# A nanobody against the InsH transposase N-terminal domain

The starting design is a 121-residue nanobody that leans its CDR3 against a helical face of the target, a bacterial transposase InsH N-terminal domain-containing protein. All structures and binding outcomes here are computed, not measured.

Target sequence: MRPPTWNPPIKLSGQEQIVAKRIRKAKLFLFLREIRHELFDEQFQQELTNLLFKDSTMGKCPVAPAQIALAIILQAYTGVSDDEVIEAMVMDRRWQLVLDCLDCEQAPFGKGTLVRFRAALIAGGGDQRLIEQTIEQAEQLQGYNARSLKPFPKI

Starting nanobody: QVQLVESGGGSVQAGGSLRLSCAASGYISDIESIAWFRQAPGKGDERVAVIKVDDGSTNYADSVKGRFTISQDNAKNTVYLQMNSLKPEDTALYYCASRLKYDDYYLFTNWGQGTQVTVSS

Computed backbone of the complex, before any changes:
């Protein structure tokens, strides 16, 4: 089965507004929350699906590739381990804000899924596309300094 | 703090035009930019156009470039979306949102209720 398209809301909930106001220095989380809709448009999500997942690769895939890709972007810029990514998705409201999981008691995906997806992304050349598109969005968003985004290290 | 009210929606045949209005009230001096978004049935939300209030610079989704124009009337505290050459796929709930000048936020935080646009073939 093909993975779902990721359609998180653009409009901030009341809970999301509370979390966003508490973020004073970690502007990366506010930036990614703002641009996730622009970063993962329908065409790019289709390309991720076509390049990274075959219809039978994961059987029934419950997780959108775009959500995993955004977690990898966060991991690259924060420098945390795979285990720390999984923990952050349930313990860190900043990660939950970006990944649309403020209500989640369990991580949307596990470490095995993260590792397999990263390998598929690299094999398909998608890691460069993620870097290029993220930097492009930062350049378009006035008030965010694109030079604060480091080159995406090897995933 | 900032309230936004949309108007100007309605039904029109393909090829027609509509002009949407987004009237701002409250602490309007705090607004950095206003954007129009749309939500079509069965599709994700789309950011259609953005205008920065202070310098008038604009940005458009590729799907509307050349057909839609965002503009502002600062005397009326109103932002307009002129929609020309409308297509059935432009049918959606259109809503505006504001982003504030405070440098700690990149996010649109004040949202209107929306106005329906229906384009019949």
């Amino acid at each position: 089965m093909r993975p779902p398209t990721w359609n998180p809301p653009i409009k901030l909930s009341g809970q999301e507004q509370i979390v966003a106001k508490r973020i004073r220095k970690a502007k990366l989380f506010l930036f990614l929350r703002e641009i996730r809709h622009e970063l993962f448009d329908e065409q790019f999500q289709q390309e991720l699906t076509n390049l990274l997942f075959k219809d039978s690769t994961m059987g029934k895939c419950p997780v959108a590739p775009a959500q995993i890709a955004l977690a990898i972007i966060l991991q690259a810029y924060t420098g945390v381990s795979d285990d720390e990514v999984i923990e952050a998705m349930v313990m860190d409201r900043r990660w939950q804000l970006v990944l649309d999981c403020l209500d989640c008691e369990q991580a949307p995906f596990g470490k095995g899924t993260l590792v397999r997806f990263r390998a598929a992304l690299i094999a398909g050349g998608g890691d460069q596309r993620l870097i290029e598109q993220t930097i492009e969005q930062a350049e378009q968003l006035q008030g965010y300094n694109a030079r604060s985004l480091k080159p995406f290290p090897k995933i | 703090q900032v309230q936004l009210v949309e108007s100007g929606g309605g039904s029109v045949q393909a090829g027609g035009s509509l002009r949407l209005s987004c009237a701002a009230s409250g602490y309007i001096s705090d607004i950095e930019s206003i954007a129009w978004f749309r939500q079509a049935p069965g599709k994700g939300d789309e950011r259609v156009a953005v205008i920065k209030v202070d310098d008038g610079s604009t940005n458009y989704a590729d799907s509307v470039k050349g057909r839609f124009t965002i503009s502002q009337d600062n005397a009326k505290n109103t932002v307009y979306l002129q929609m020309n050459s409308l297509k059935p796929e432009d049918t959606a709930l259109y809503y505006c949102a504001s982003r504030l000048k405070y440098d700690d936020y990149y996010l649109f935080t004040n949202w209107g209720q929306g106005t329906q646009v229906t384009v019949s073939s």

Numbering is sequential along each chain, with no antibody scheme. In CDR3, Asp104 and Arg99 form salt bridges with target Lys27 and Glu34, while residues 105 to 108 cover a stretch including target Ala20, Lys21 and Leu30. Lys52 in CDR2 hydrogen-bonds to target Gln142. From the framework, Phe37, Asp45 and Trp111 surround target Ile10, and Arg47 pairs with target Glu38.

Each trial mutates the incumbent, the best nanobody so far, and is compared with it.

## Trial 1: asparagine 59 to leucine, tyrosine 105 to threonine

The binder bearing these mutations is predicted to outperform the starting design, and becomes the incumbent. Thr105 keeps the tyrosine's contacts with target Ala20 and Lys21 and adds Leu30, which Leu107 releases. A compact side chain may sit more easily against these helices. In CDR2, Leu59 grazes target Gln140, where asparagine had no steady partner. Either mutation could be responsible.

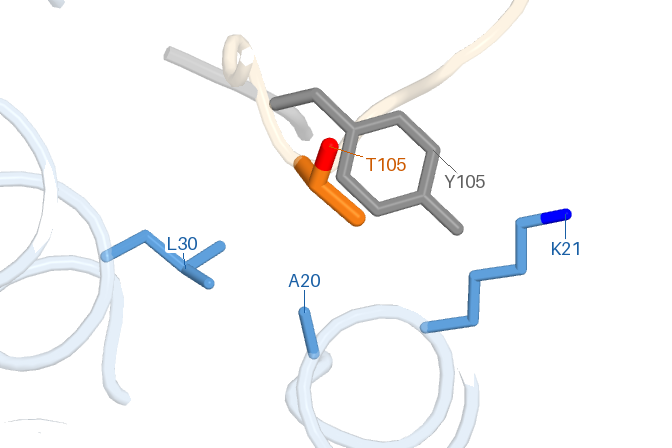
Tyrosine 105 to threonine beside target Ala20, Lys21 and Leu30, with the old side chain gray, the new one orange and target residues blue. These views use one predicted model apiece and draw its polar contacts as dashes; the text follows the consensus of the predictions, so the two can differ.

## Trial 2: threonine 105 to isoleucine, phenylalanine 108 to valine

The predicted effect on affinity is severely detrimental. The variant cannot be placed with confidence, so its contacts are unknown. Isoleucine replaces the threonine's hydroxyl with more hydrocarbon beside target Ala20, and valine removes a ring that skims target Leu12 and Glu34. The incumbent stays.

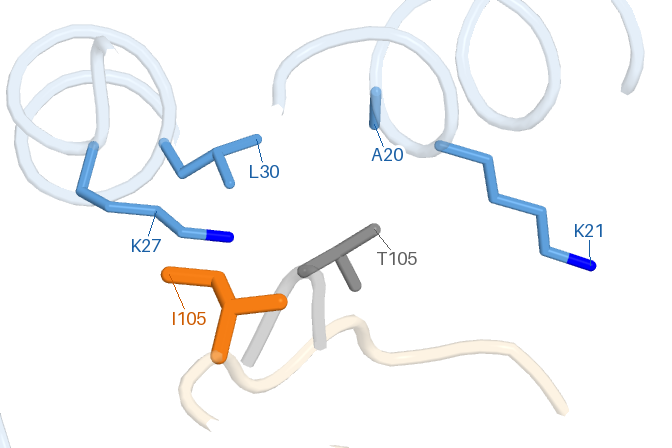
Threonine 105 to isoleucine, overlaid on the earlier pose, with target Ala20, Lys21, Lys27 and Leu30.

## Trial 3: aspartate 104 to asparagine, phenylalanine 108 to leucine

Carrying this CDR3 pair, the nanobody is probably a weaker binder than the incumbent. Asn104 loses both the negative charge and a backbone hydrogen bond to target Lys27, while Leu108 keeps the phenylalanine's light contacts. The binder also repositions and breaks a salt bridge between Arg47 and target Glu34. The lost polar contacts may explain the decline.

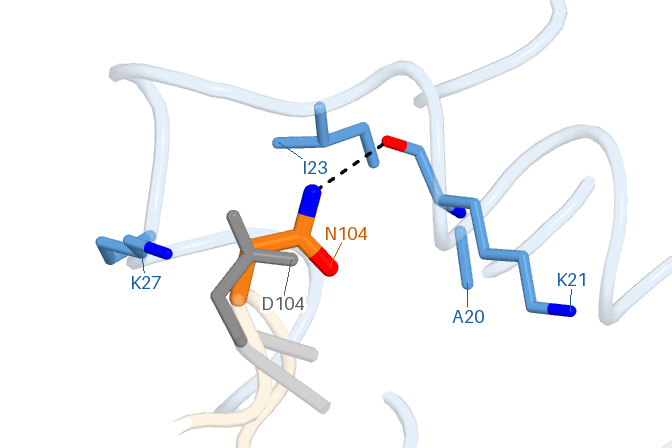
Aspartate 104 to asparagine near target Ala20, Lys21, Ile23 and Lys27.

## Trial 4: valine 50 to methionine, phenylalanine 108 to isoleucine

In this variant, the modelled interaction is greatly weakened, and no reliable pose emerges. Val50 in CDR2 rests against target Tyr144 in the incumbent, so a longer methionine might crowd that spot. Position 108 again loses its ring, however, and the two effects cannot be separated.

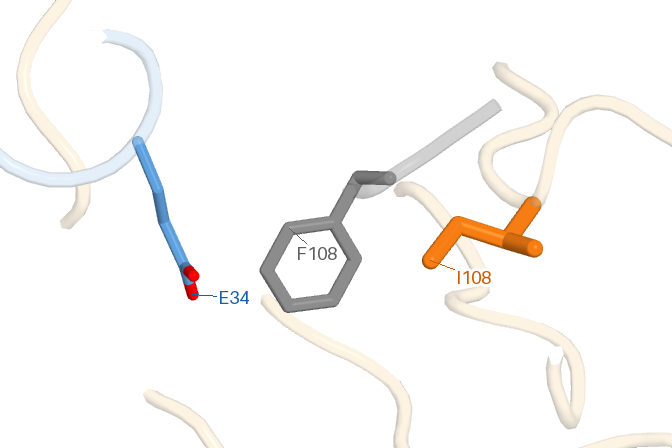
Phenylalanine 108 to isoleucine, overlaid on the earlier pose, with target Glu34.

## Trial 5: serine 57 to methionine, threonine 58 to tryptophan, tyrosine 106 to glutamine, phenylalanine 108 to valine

Predicted affinity after these mutations is sharply reduced, and the placement is uncertain. The CDR2 changes add bulk where there was no steady target contact. CDR3 loses both aromatic rings, including the one lying against target Lys27. No single cause can be assigned.

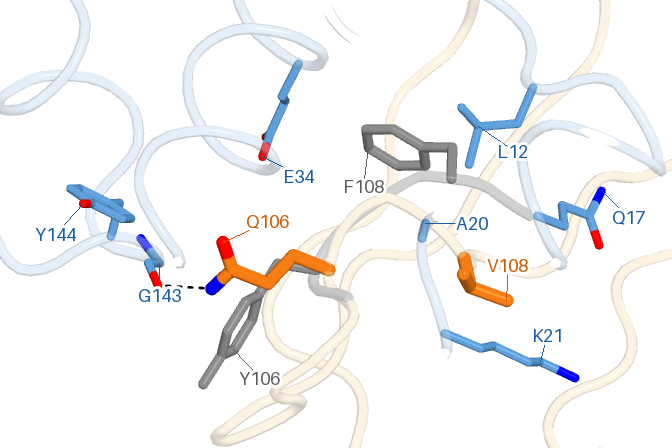
Tyrosine 106 to glutamine and phenylalanine 108 to valine, with target residues including Leu12, Lys21, Glu34 and Tyr144.

## Trial 6: glutamate 32 to tyrosine, lysine 52 to arginine, threonine 105 to leucine, threonine 109 to tryptophan

With these mutations, the complex is expected to be far less stable, and no trustworthy pose is found. Every side chain grows: 32 in CDR1 and 52 in CDR2 near target Tyr144, 105 near target Ala20, and 109 near target Leu12 and Gln17. Crowding is plausible but unproven.

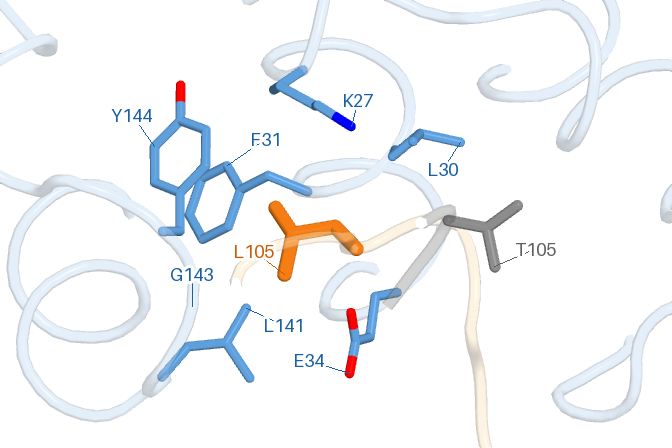
Threonine 105 to leucine, with target residues including Lys27, Leu30, Phe31 and Glu34.

## Trial 7: glutamate 32 to aspartate, phenylalanine 108 to tyrosine

This binder is predicted to underperform the incumbent. The shorter Asp32 loses its light touch on target Tyr144 and Asn145. Tyr108 sits more firmly against target Glu34, but Arg47 loses its salt bridge to that residue. Contacts gained with target Asn7, Gln142 and Gly143 apparently do not compensate.

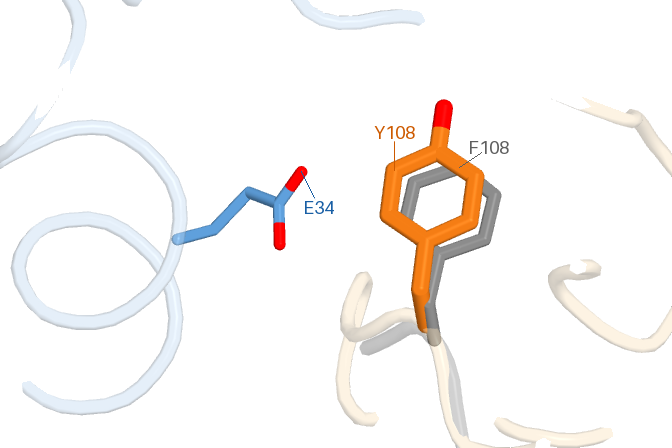
Phenylalanine 108 to tyrosine beside target Glu34.

## Trial 8: serine 33 to tyrosine, leucine 59 to phenylalanine

The computed effect on affinity is detrimental. Ser33 in CDR1 and Leu59 had only brushed target Tyr144 and Gln140, whereas both new rings press against target Gln142. Arg99 and Tyr106 also gain contacts with that loop. The added contacts do not explain the loss, and the incumbent stands.

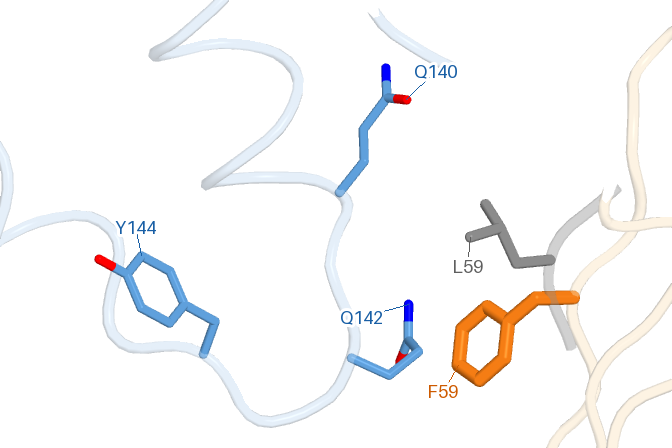
Leucine 59 to phenylalanine near target Gln140, Gln142 and Tyr144.

## Trial 9: lysine 52 to phenylalanine, aspartate 54 to serine, tyrosine 106 to methionine, leucine 107 to glutamine

Carrying these mutations, the nanobody is probably a stronger binder, and it becomes the incumbent. Tyr106 lay against target Lys27 alone, but the flexible Met106 also reaches Leu30, Phe31 and Tyr144. Gln107 keeps the leucine's contacts with target Leu12 and Glu34 and hydrogen-bonds to the Leu30 backbone, which a leucine side chain cannot do.

The binder resettles, with position 52 moving from target Tyr144 to Gln142 and Ser54 remaining out of contact. The gain comes despite lost polar contacts from Asp45 and Arg47, and despite Asp62 approaching the like-charged target Asp41. The CDR3 changes offer a plausible reason, though neither is isolated.

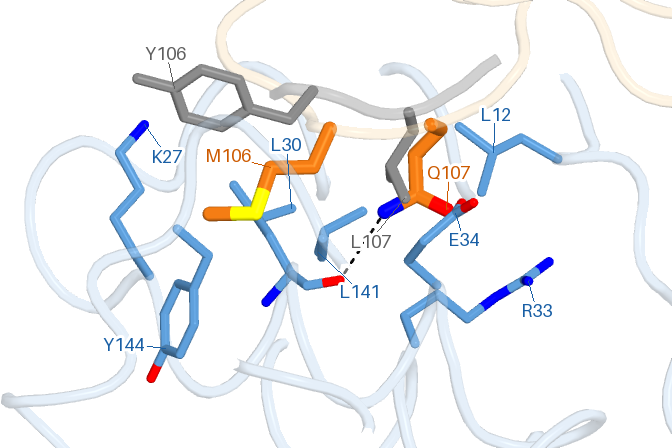
Tyrosine 106 to methionine and leucine 107 to glutamine, with target residues including Leu12, Lys27, Leu30, Glu34 and Tyr144.

## Trial 10: serine 33 to lysine, threonine 109 to glycine

In this variant, the modelled interaction is preserved at about the same strength. Lys33 makes a salt bridge with target Glu34 where serine had no steady contact, and position 109 stays off the target. Phe52 and Ser57 gain contacts with target Leu141 and Gln142, but Asp104 loses its hydrogen bond and Met106 releases target Phe31 and Tyr144. These changes may cancel, and neither mutation is kept.

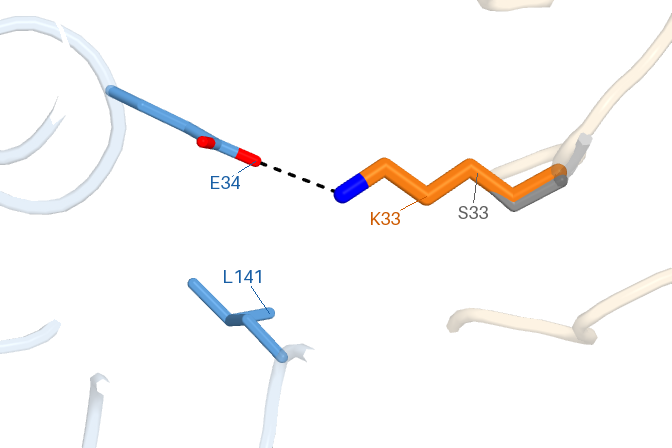
Serine 33 to lysine with target Glu34 and Leu141.

## Trial 11: aspartate 55 to threonine, aspartate 104 to leucine

Predicted affinity after this pair is greatly reduced. Thr55 in CDR2 brushes target Gln142, and Leu104 keeps the backbone hydrogen bond to target Lys27. Two negative charges disappear, but the contacts hardly change and do not account for so large a drop.

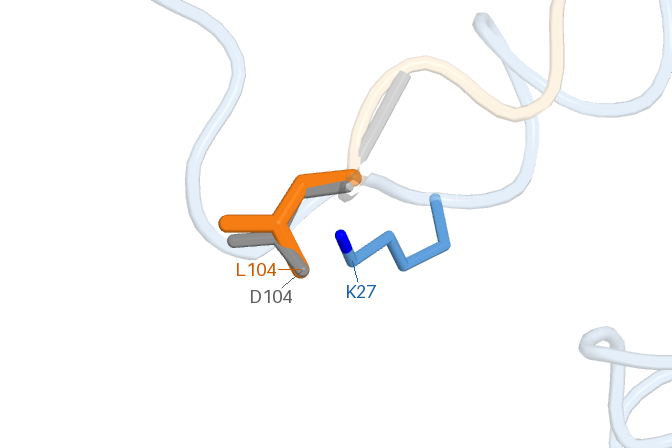
Aspartate 104 to leucine beside target Lys27.

## Trial 12: serine 57 to glutamine, aspartate 104 to glycine

With these mutations, the complex is expected to be much less stable. Yet Gln57 gains a hydrogen bond to target Gln142, the backbone bond from 104 to target Lys27 survives, and Asp62 moves away from target Asp41. The contacts offer no explanation, although glycine may loosen CDR3.

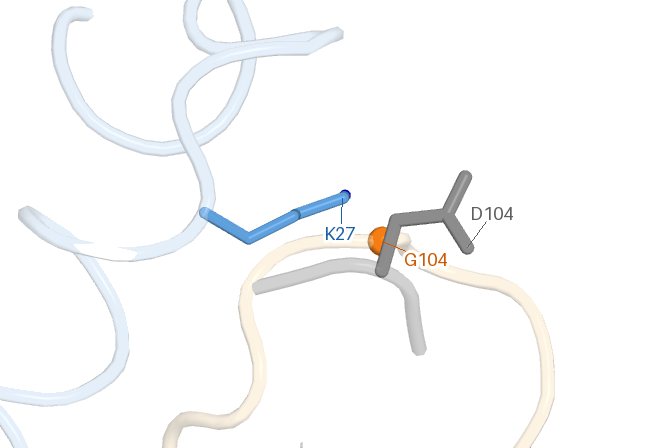
Aspartate 104 to glycine beside target Lys27.

## Trial 13: leucine 59 to asparagine, glutamine 107 to isoleucine

This binder is predicted to underperform the incumbent badly, and its position is unresolved. Asparagine removes the leucine that now rests on target Gln140, and isoleucine has no amide to offer the backbone of target Leu30. Either loss could matter.

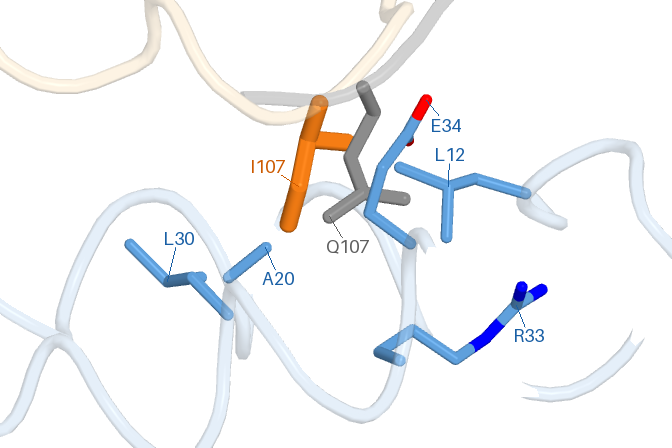
Glutamine 107 to isoleucine with target Leu12, Ala20, Leu30, Arg33 and Glu34.

## Trial 14: serine 33 to lysine, aspartate 104 to leucine

The predicted effect on affinity is beneficial, making this the new incumbent. Lys33 again pairs with target Glu34, with the same gains for Phe52 and Ser57 and the same losses for Met106. Leu104 trades the backbone hydrogen bond for light contact with target Ala20, Lys21, Lys27 and Leu30, whose hydrocarbon portions may suit it. Thr105 gains target Leu12.

Neither mutation gave an improvement in its earlier pairing. They may depend on each other, or their earlier partners may have masked a benefit.

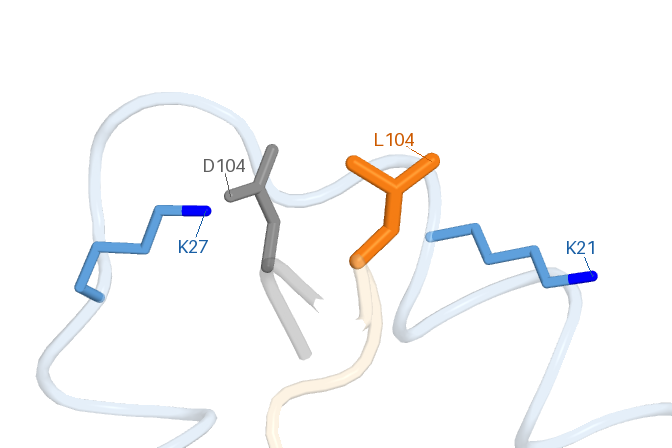
Aspartate 104 to leucine near target Lys21 and Lys27.

## Trial 15: phenylalanine 52 to tyrosine, leucine 104 to methionine

Carrying this pair, the nanobody is probably a stronger binder, and it replaces the incumbent. Tyr52 gives up target Leu141 but stays against Gln142 and hydrogen-bonds to its backbone, as the added hydroxyl allows. Met104 exchanges the leucine's scattered touches for firmer contact with target Lys21. Both changes could contribute.

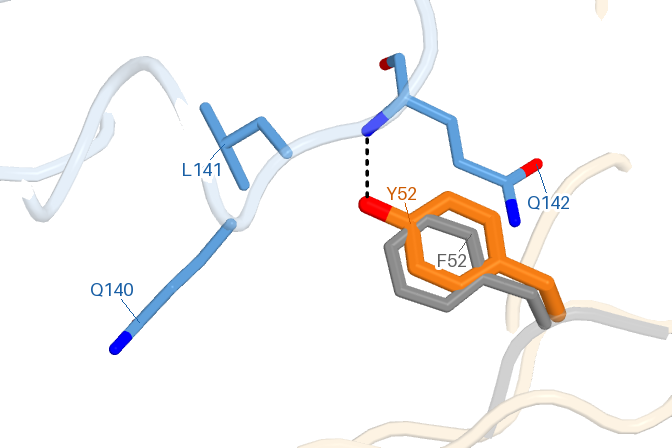
Phenylalanine 52 to tyrosine with target Gln140, Leu141 and Gln142.

## Trial 16: tyrosine 52 to phenylalanine, threonine 105 to glycine

In this variant, the modelled interaction is severely weakened, with no dependable pose. Position 52 loses its hydroxyl, and 105 loses the side chain that meets target Leu12, Ala20 and Lys21. Earlier incumbents tolerated Phe52, so suspicion falls mainly on the glycine.

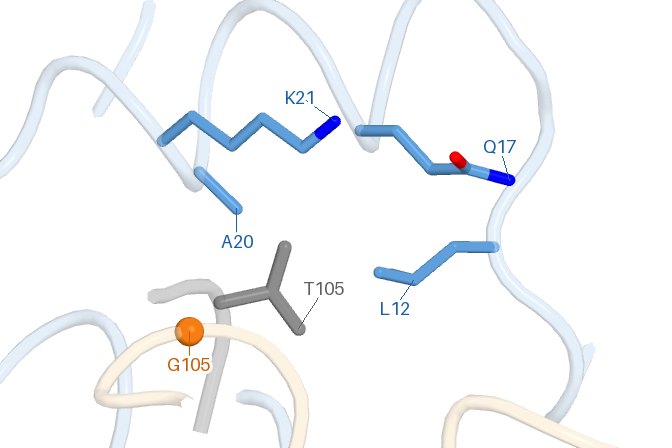
Threonine 105 to glycine, overlaid on the earlier pose, with target Leu12, Gln17, Ala20 and Lys21.

## Trial 17: leucine 59 to asparagine, glutamine 107 to leucine

Predicted affinity after these reversions is sharply reduced. Asn59 loses target Gln140. Leu107 still meets target Leu12, Arg33 and Glu34, but the hydrogen bonds to the backbones of Leu30 and Glu34 are gone. The binder moves, breaking the salt bridges from Lys33 and Lys43 and the Tyr52 hydrogen bond, and new contacts at 104 and 106 do not make up for this. Gln107 may hold the pose in register, though Leu59 is lost alongside it.

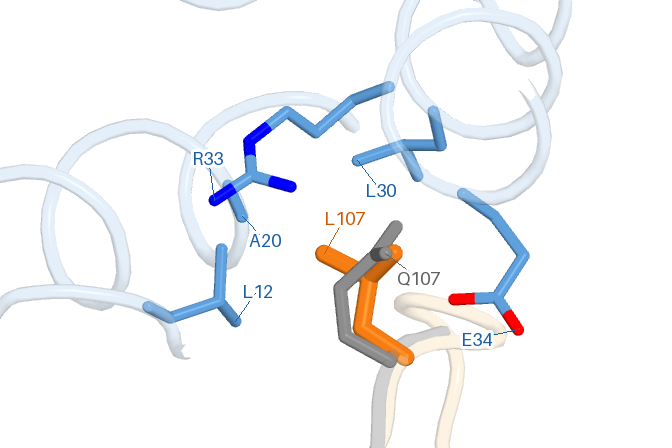
Glutamine 107 to leucine with target Leu12, Ala20, Leu30, Arg33 and Glu34.

## The final design and what the target favors

The best design comes from trial 15. It has a confidently modelled interface and is predicted to bind far better than the start, carrying Lys33, Tyr52, Ser54, Leu59, Met104, Thr105, Met106 and Gln107.

Final nanobody: QVQLVESGGGSVQAGGSLRLSCAASGYISDIEKIAWFRQAPGKGDERVAVIYVSDGSTLYADSVKGRFTISQDNAKNTVYLQMNSLKPEDTALYYCASRLKYDMTMQFTNWGQGTQVTVSS

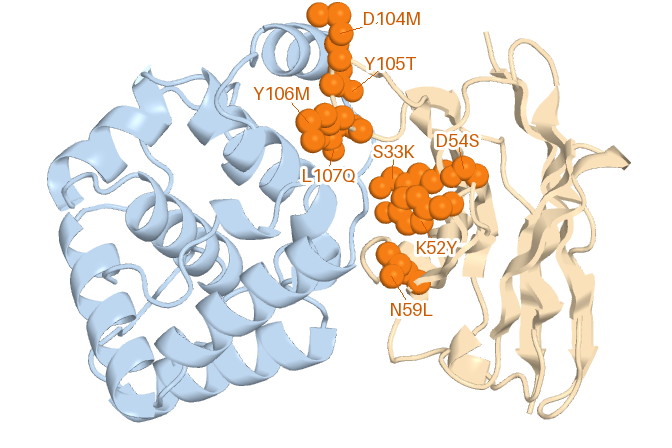
The final complex, with the target pale blue, the binder pale orange and side chains that differ from the start as orange spheres.

The predictions favor a CDR3 that fits closely against the target's helices: flexible methionines at 104 and 106 against Lys21, Lys27 and Leu30, a compact threonine at 105 by Ala20, and a glutamine at 107 bonding to the helix backbone. They favor positive charge facing the target's acidic residues, with Lys33 and Arg99 at Glu34, Arg47 at Glu38 and Lys43 at Glu42. In CDR2, Tyr52, Asp55 and Ser57 supply hydrogen bonds to target Gln142, and Leu59 covers target Gln140. Framework Phe37, Asp45 and Trp111 enclose target Ile10.

The predictions disfavor replacing Phe108, Thr105 or Leu59, putting glycine at 104, or swapping Gln107 for an aliphatic residue. Because every trial combines mutations, these preferences are inferences about each position in its context.